Target, a flavodoxin-like fold domain from Streptomyces: MDLRRDSDHVRSPAGSNPALLLEATLAATDIVIASPLYWYSVSSLTKRYLDYWSGWLRTPGVDFKATLAGRTLWGVSALADSEPEVAEPLIGTLNNSAAYLKMRFGGVLLGNGSARGDVLNDTQALARAKTFFAQDPPLARFPYEAAAR

Starting binder, a 93-residue miniprotein: DEDFELEFEEDDDDDDDVTFEFTFKDKGGAEFTVVFFEDDDDDDFGLLVLIIRKDDGEYLVVFDSEFKNKEEMEQLKALAALLAIALLSSFSS

Modelled complex:
């Protein structure tokens, strides 16, 4: 059975998947979003996870924003382009999501994801990876707040 | 003392919420639980969720595991390798 194919081989009630993701999210001290860079943003599946946060913010008894405040958001992404600036919209999405929830943001670890650019040959990305989660990031700030306040 | 010990539990009987789940530990005391979410009602569900527990924290890794062609597969392999190196570097000492 191929779990990546569109078939009826595996099923769960729609409410069960969001409930399991919510429980895991609330328990986490650190949330790591690992997504390829697709059209300058996170993938559609990654965005679907983030969209669940909207419902969780409104769920009575969960207190999603207060629970996540002070916790840390991290990103990891692979891109085919050599210019890291093309990832800025993805980085901004995660930064602003963290800032809204009053979380820390550790930035996004970027590596070469091209078919010919094996990340194991990207020695700078590997070096950054070795210290990435050792950071002690500050609370995320919206760019307009950092500049004005 | 960063020996890495793998303990695998394969369980695909959980038809309600989880496609499969397995847990492993490294010798540094971190416990890794990998959960794969897939919903047959929607091709958009291919998230791999990794839960890593250590003494002072719990990491939730949300990883898009879906690919439709070789180029996407190579990009995901690079992403997974980078993520693995970063996580192992953090939890092996």
């Amino acid at each position: 059975m191929d779990l990546r194919r569109d078939s009826d081989h595996v099923r769960s009630p729609a409410g069960s998947n969001p409930a399991l993701l919510l429980e895991a999210t609330l328990a986490a001290t650190d949330i790591v979003i690992a997504s390829p860079l697709y059209w300058y943003s996170v993938s559609s599946l990654t965005k679907r996870y983030l969209d669940y946060w909207s419902g969780w913010l409104r769920t009575p008894g969960v207190d999603f924003k207060a629970t996540l405040a002070g916790r840390t958001l991290w990103g990891v992404s692979a891109l085919a382009d050599s210019e890291p600036e093309v990832a800025e919209p993805l980085i901004g999405t995660l930064n602003n999501s963290a800032a809204y929830l009053k979380m820390r943001f550790g930035g996004v670890l970027l590596g070469n994801g091209s078919a010919r650019g094996d990340v194991l040959n990207d020695t700078q990305a590997l070096a950054r990876a070795k210290t990435f989660f050792a950071q002690d990031p500050p609370l995320a700030r919206f760019p307009y707040e950092a500049a004005a306040r | 003392d960063e020996d890495f010990e793998l303990e695998f539990e394969e369980d695909d009987d959980d038809d309600d919420d989880v496609t499969f789940e397995f847990t492993f530990k490294d010798k540094g005391g971190a416990e890794f639980t990998v959960v794969f979410f897939e919903d047959d009602d929607d091709d958009d569900f291919g998230l791999l969720v990794l839960i890593i527990r250590k003494d002072d924290g719990e990491y939730l890794v949300v990883f898009d595991s879906e690919f439709k062609n070789k180029e996407e597969m190579e990009q995901l392999k690079a992403l997974a390798a980078l993520l693995a190196i970063a996580l192992l570097s953090s939890f092996s000492s």

The site combines an exposed strand with a largely nonpolar surface beside it. The binder's fifth strand, from Glu58 to Asp64, pairs with the target through backbone hydrogen bonds to Thr29, Asp30, Val32 and Ala34. The binder's helix lies alongside, covering target Pro36, Val76, Leu109, Val119 and Phe133. Every structure here, and every gain, loss or tie, is computed rather than measured. Each variant is compared with the parent sequence, the best design up to that point.

The variant p.Thr19Glu + p.Asp43Glu + p.Glu58Lys is expected to leave binding about as it is. Binder Lys58 keeps the glutamate's packing against target Ala27 and Ala28 and its backbone bonds to Thr29 and Asp30. Such bonds need no particular side chain, which may explain why charge reversal is tolerated. In the binder's loops, Glu19 only grazes target Leu20 and Glu43 finds no lasting partner.

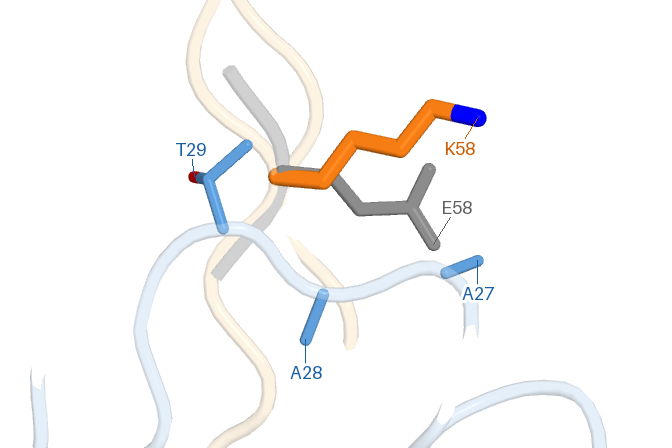
Replacement p.Glu58Lys beside target Ala27, Ala28 and Thr29, with the old side chain gray, the new one orange and target residues blue. Throughout, dashed lines are the polar contacts of just the one model drawn; the discussion ignores those that don't recur across predictions.

Our model suggests that p.Phe45Tyr has little effect on recognition of the target. The binder shifts its pose, but neither ring at this loop position holds a steady contact, so the added hydroxyl seems to have nothing to engage.

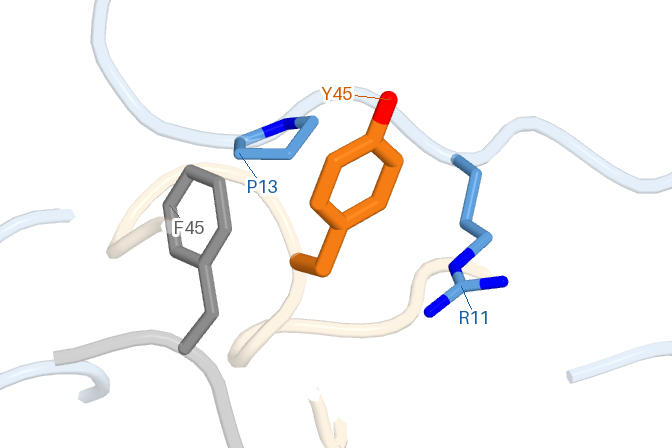
Replacement p.Phe45Tyr near target Arg11 and Pro13, with the old binder laid onto the new pose.

With p.Glu38Lys + p.Asp39Lys + p.Leu82His, the binder is predicted to rank far below the parent sequence. No reliable bound arrangement emerges. Binder Leu82 normally nestles among target Val76, Leu109, Val119 and Ala125, where a polar imidazole would be poorly accommodated. That is a plausible cause, although the charge reversals in the binder's loop, at positions without steady contacts, may contribute.

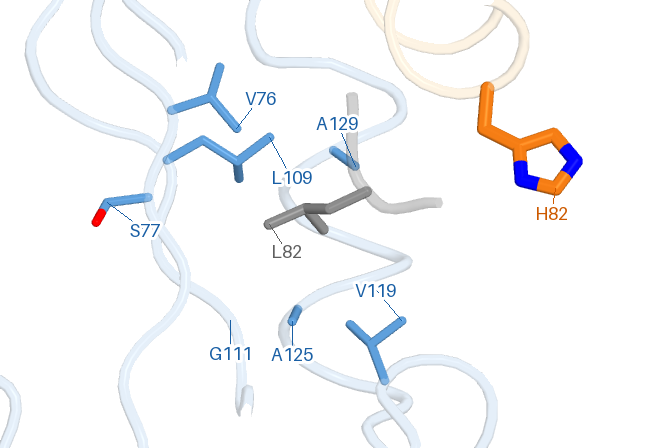
Replacement p.Leu82His laid onto the earlier pose, among target residues including Val76, Leu109, Val119 and Ala125.

The variant p.Asp17Met + p.Leu60Arg + p.Phe63Ala is expected to weaken binding severely. The binder cannot be placed with confidence. Its Asp17 only skims the target in the parent, whereas Leu60 rests on target Ala24 and Thr25, and Phe63 on Ala34. Putting a charge at one of these strand positions and removing a ring from the other probably undermines the pairing, though the effects cannot be separated.

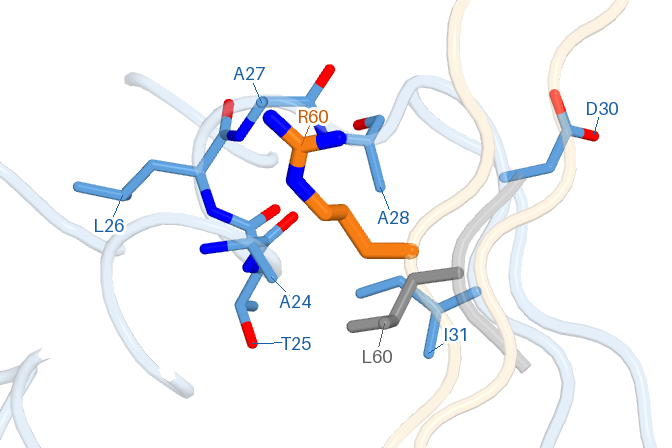
Replacement p.Leu60Arg laid onto the earlier pose, near target Ala24, Thr25, Ala28 and Asp30.

Our model suggests that p.Asp16Ile + p.Phe45Leu + p.Glu58Tyr hardly affects recognition. The pose shifts, binder Ile16 loses a faint touch on target Ser16, and binder Leu45 meets the target's own Leu45. Binder Tyr58 reproduces the glutamate's contacts, again suggesting that the backbone matters most there.

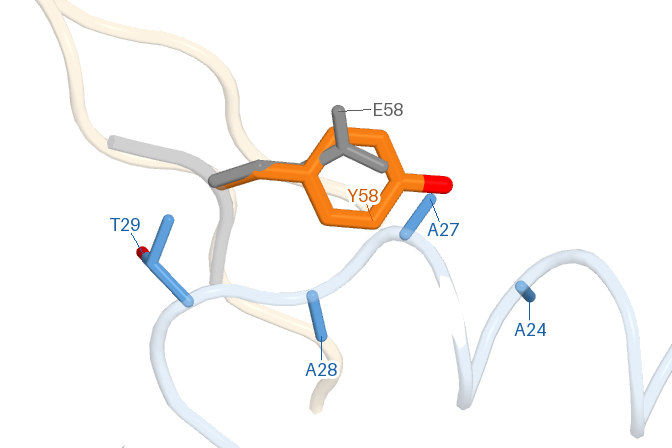
Replacement p.Glu58Tyr beside target Ala24, Ala27, Ala28 and Thr29.

With p.Gly57Lys, the binder is predicted to rank above the parent sequence. Glycine, at the start of the pairing strand, scarcely reaches target Thr29, while lysine forms a salt bridge with target Asp30. This charge pair probably secures the end of the strand. Other contacts adjust too: binder Asp17 and Phe45 settle against target Asn17 and Leu45, respectively, and binder Gln75 bonds to the backbone of target Leu37. The variant becomes the parent sequence.

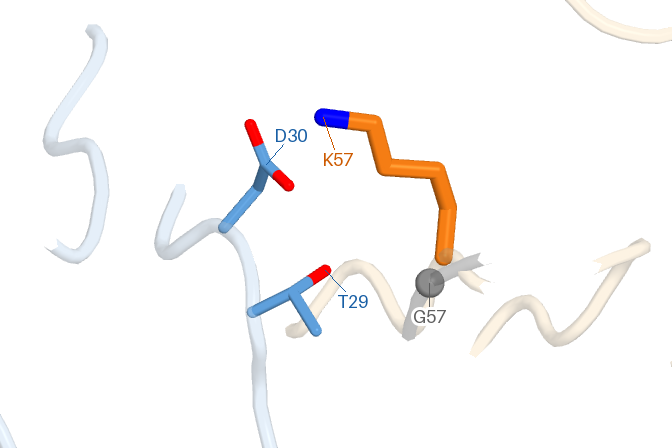
Replacement p.Gly57Lys beside target Thr29 and Asp30.

The variant p.Asp17Glu + p.Gly46Pro + p.Glu72Lys is expected to weaken binding. Binder Glu17 still engages target Asn17 but loses the aspartate's packing on Met1. Binder Lys72 stays against target Tyr38, and Pro46, like the glycine, only brushes target Leu45. Binder Tyr59 also leaves target Val32, while new contacts form elsewhere. Proline may strain the loop, but the contacts identify no clear cause.

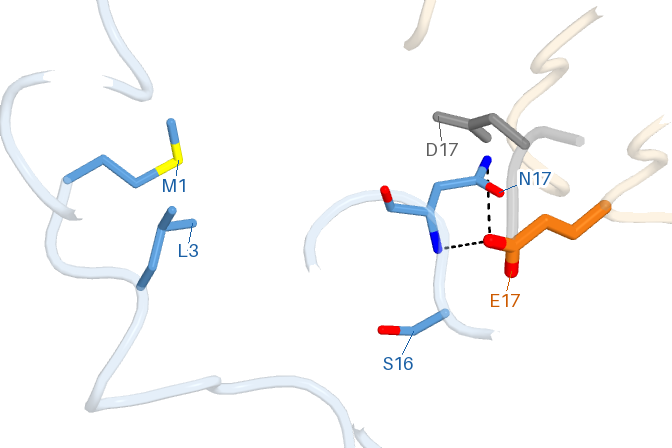
Replacement p.Asp17Glu near target Met1, Leu3, Ser16 and Asn17.

Our model suggests that p.Asp15Pro + p.Leu60Arg + p.Ala78Tyr greatly hinders recognition. In a shifted pose, binder Arg60 lacks the leucine's packing on target Thr25 and its backbone pairing with Val32. Binder Tyr78 reaches beyond target Val119, the alanine's partner, to Ala78, Gly111, Asn112 and Gly113, and hydrogen-bonds to Asp122. Binder Pro15 stays clear of the target. Both variants carrying Arg60 fare very poorly, which casts suspicion on it without isolating it, and any benefit from the tyrosine could be masked.

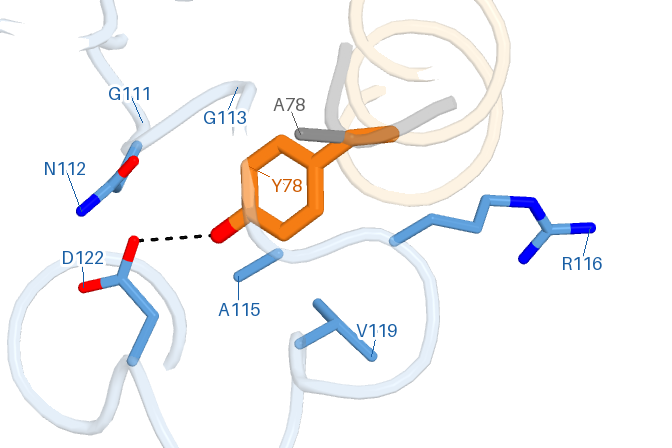
Replacement p.Ala78Tyr near target Gly111, Asn112, Gly113, Val119 and Asp122.

With p.Glu58Gln + p.Lys70Glu + p.Ser89Phe, the binder is predicted to rank alongside the parent sequence. Binder Gln58 preserves the strand contacts, as lysine and tyrosine do. On the binder's helix, position 70 has no steady partner with either charge, and Phe89 leans on target Lys130 just as serine does.

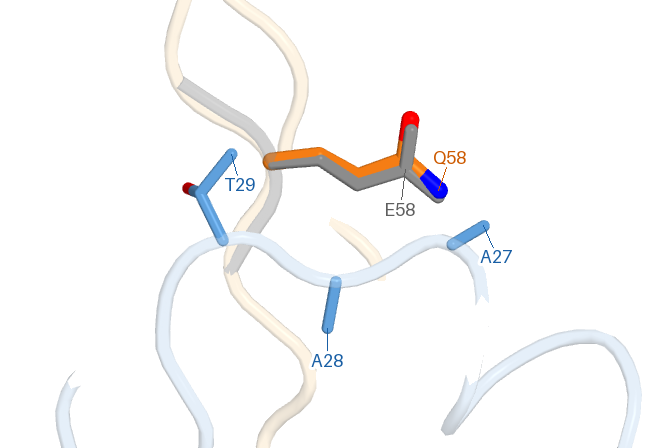
Replacement p.Glu58Gln beside target Ala27, Ala28 and Thr29.

The replacement p.Glu5Ile is expected to leave binding essentially unchanged. Neither side chain reaches the target from the binder's first strand. The bond from binder Gln75 to target Leu37 disappears, suggesting that it is dispensable.

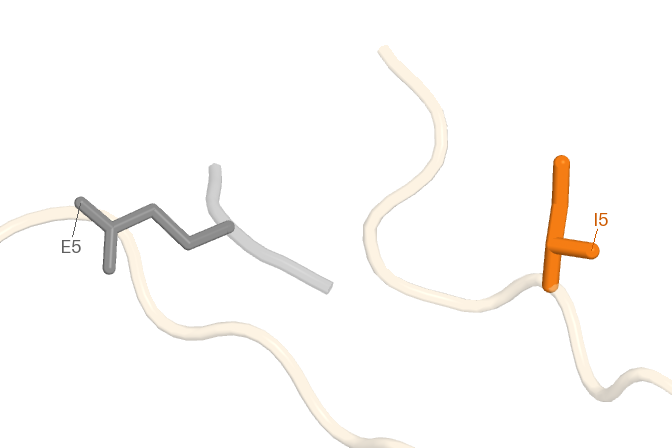
Replacement p.Glu5Ile, with the old binder laid onto the new pose and no target residue close enough to draw.

Our model suggests that p.Asp15Lys + p.Asp39Glu + p.Phe45Tyr makes little difference to recognition. Binder Glu39 gains a salt bridge with target Arg48, but Tyr45 gives up the phenylalanine's contact with target Leu45. Binder Gln75 also loses contacts, and Lys15 makes none. Gains and losses may cancel, or an exposed bridge from a flexible loop may simply be worth little.

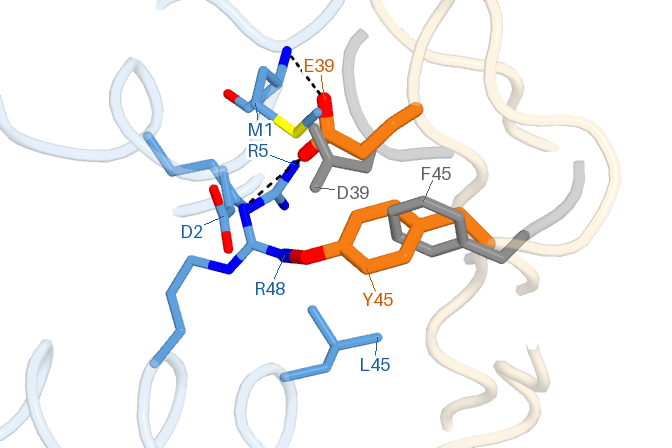
Replacements p.Asp39Glu + p.Phe45Tyr near target Met1, Arg5, Leu45 and Arg48.

With p.Asp12Glu, the binder is predicted to rank level with the parent sequence. The replacement keeps the charge and lengthens a loop side chain that has no steady target contact in either form.

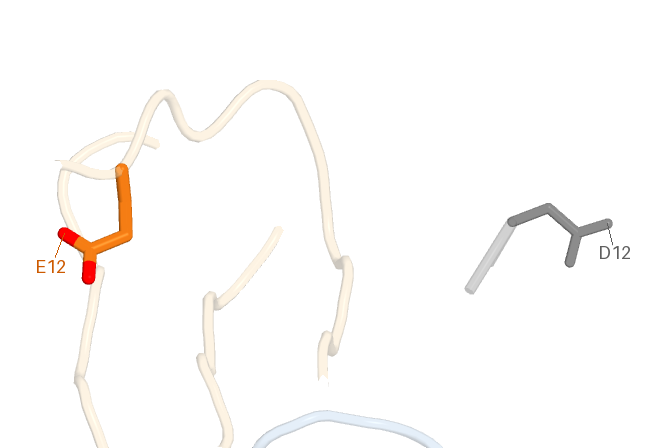
Replacement p.Asp12Glu, with the old binder laid onto the new pose and no target residue within drawing range.

The variant p.Asp15Trp + p.Phe37Ile + p.Ile51Tyr is expected to weaken binding. Binder Ile37, on the third strand, retains the phenylalanine's partners, target Asn17 and Leu21. Binder Tyr51 remains at the fringe of target Ala24, and Trp15 finds no partner. Elsewhere, binder Asp17 and Tyr59 lose their packing on target Asn17 and Val32, respectively. The altered shapes may disturb how the binder's sheet sits, but no single replacement can be blamed.

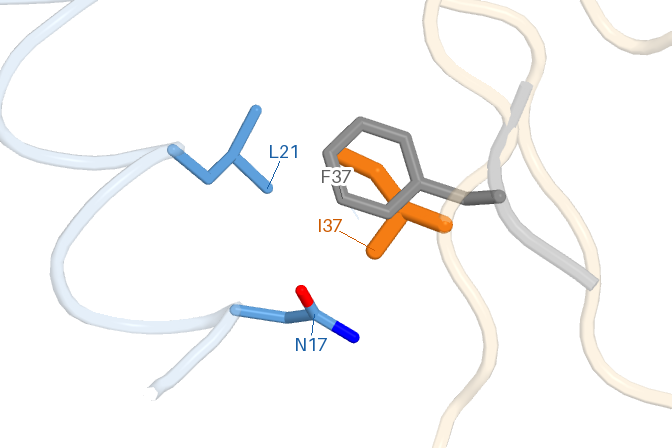
Replacement p.Phe37Ile beside target Asn17 and Leu21.

Our model suggests that p.Ser89Phe leaves recognition much the same. On its own, as in combination, the ring meets only target Lys130, which serine already touches. Binder Ser90 gains contact with target Phe133, while binder Phe45 and Gln75 lose contacts. Extra bulk near this end of the helix apparently finds no pocket to fill.

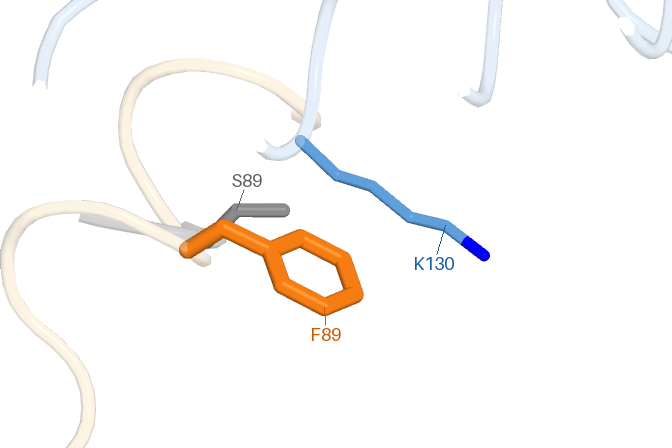
Replacement p.Ser89Phe beside target Lys130.

With p.Phe37Leu + p.Ala78Met + p.Ile85Val, the binder is predicted to rank above the parent sequence. Binder Met78 trades the alanine's contact with target Val119 for a broad fit against Ala78, Gly111, Asn112, Gly113, Asp122 and Leu126. A flexible, nonpolar chain plausibly suits this glycine-lined surface. Binder Leu37 adds target Leu20 to its contacts with Asn17 and Leu21, and Val85 settles on target Ala129 and Lys130, where isoleucine only grazed Leu126 and Ala129. Methionine makes the most visible change, but the credit belongs to the set, which is carried forward.

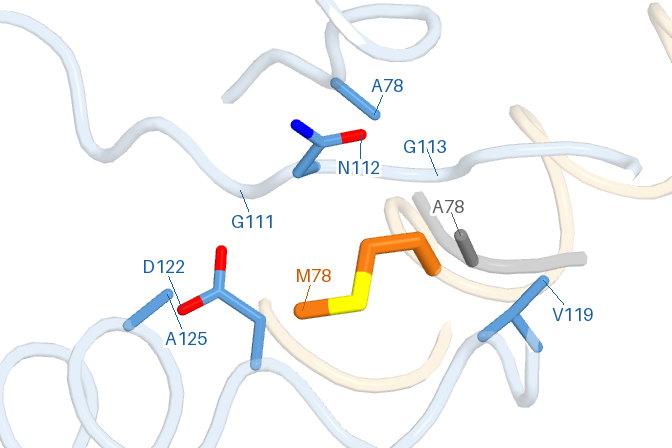
Replacement p.Ala78Met among target residues including Ala78, Gly111, Asn112, Gly113 and Asp122.

The best design overall carries p.Phe37Leu + p.Gly57Lys + p.Ala78Met + p.Ile85Val. Its modelled interface is confident, and it is predicted to bind far better than the starting binder.

Final sequence: DEDFELEFEEDDDDDDDVTFEFTFKDKGGAEFTVVFLEDDDDDDFGLLVLIIRKDDKEYLVVFDSEFKNKEEMEQLKMLAALLAVALLSSFSS

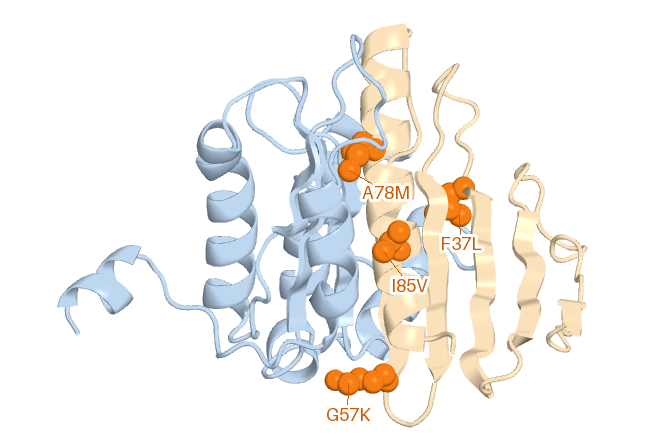
The final complex, with the target pale blue, the binder pale orange and side chains that differ from the start as orange spheres.

For this target, the predictions favor a binder whose strand, positions 58 to 64, pairs with target Thr29 to Ala34. Position 58 accepts varied side chains, while the best designs keep Leu60 and Phe63 and place a lysine at 57 opposite target Asp30. On the binder's helix, they favor nonpolar packing from Leu79, Leu82 and Ala86. The combination of a long, flexible Met78, a compact Val85 and Leu37 against target Leu20 and Leu21 adds to the predicted fit.

The predictions argue against charged or polar side chains at binder positions 60 and 82, and against removing the ring at 63, although these were tested only in combinations. Replacements at positions 5, 12, 45 and 89 offer little computed gain.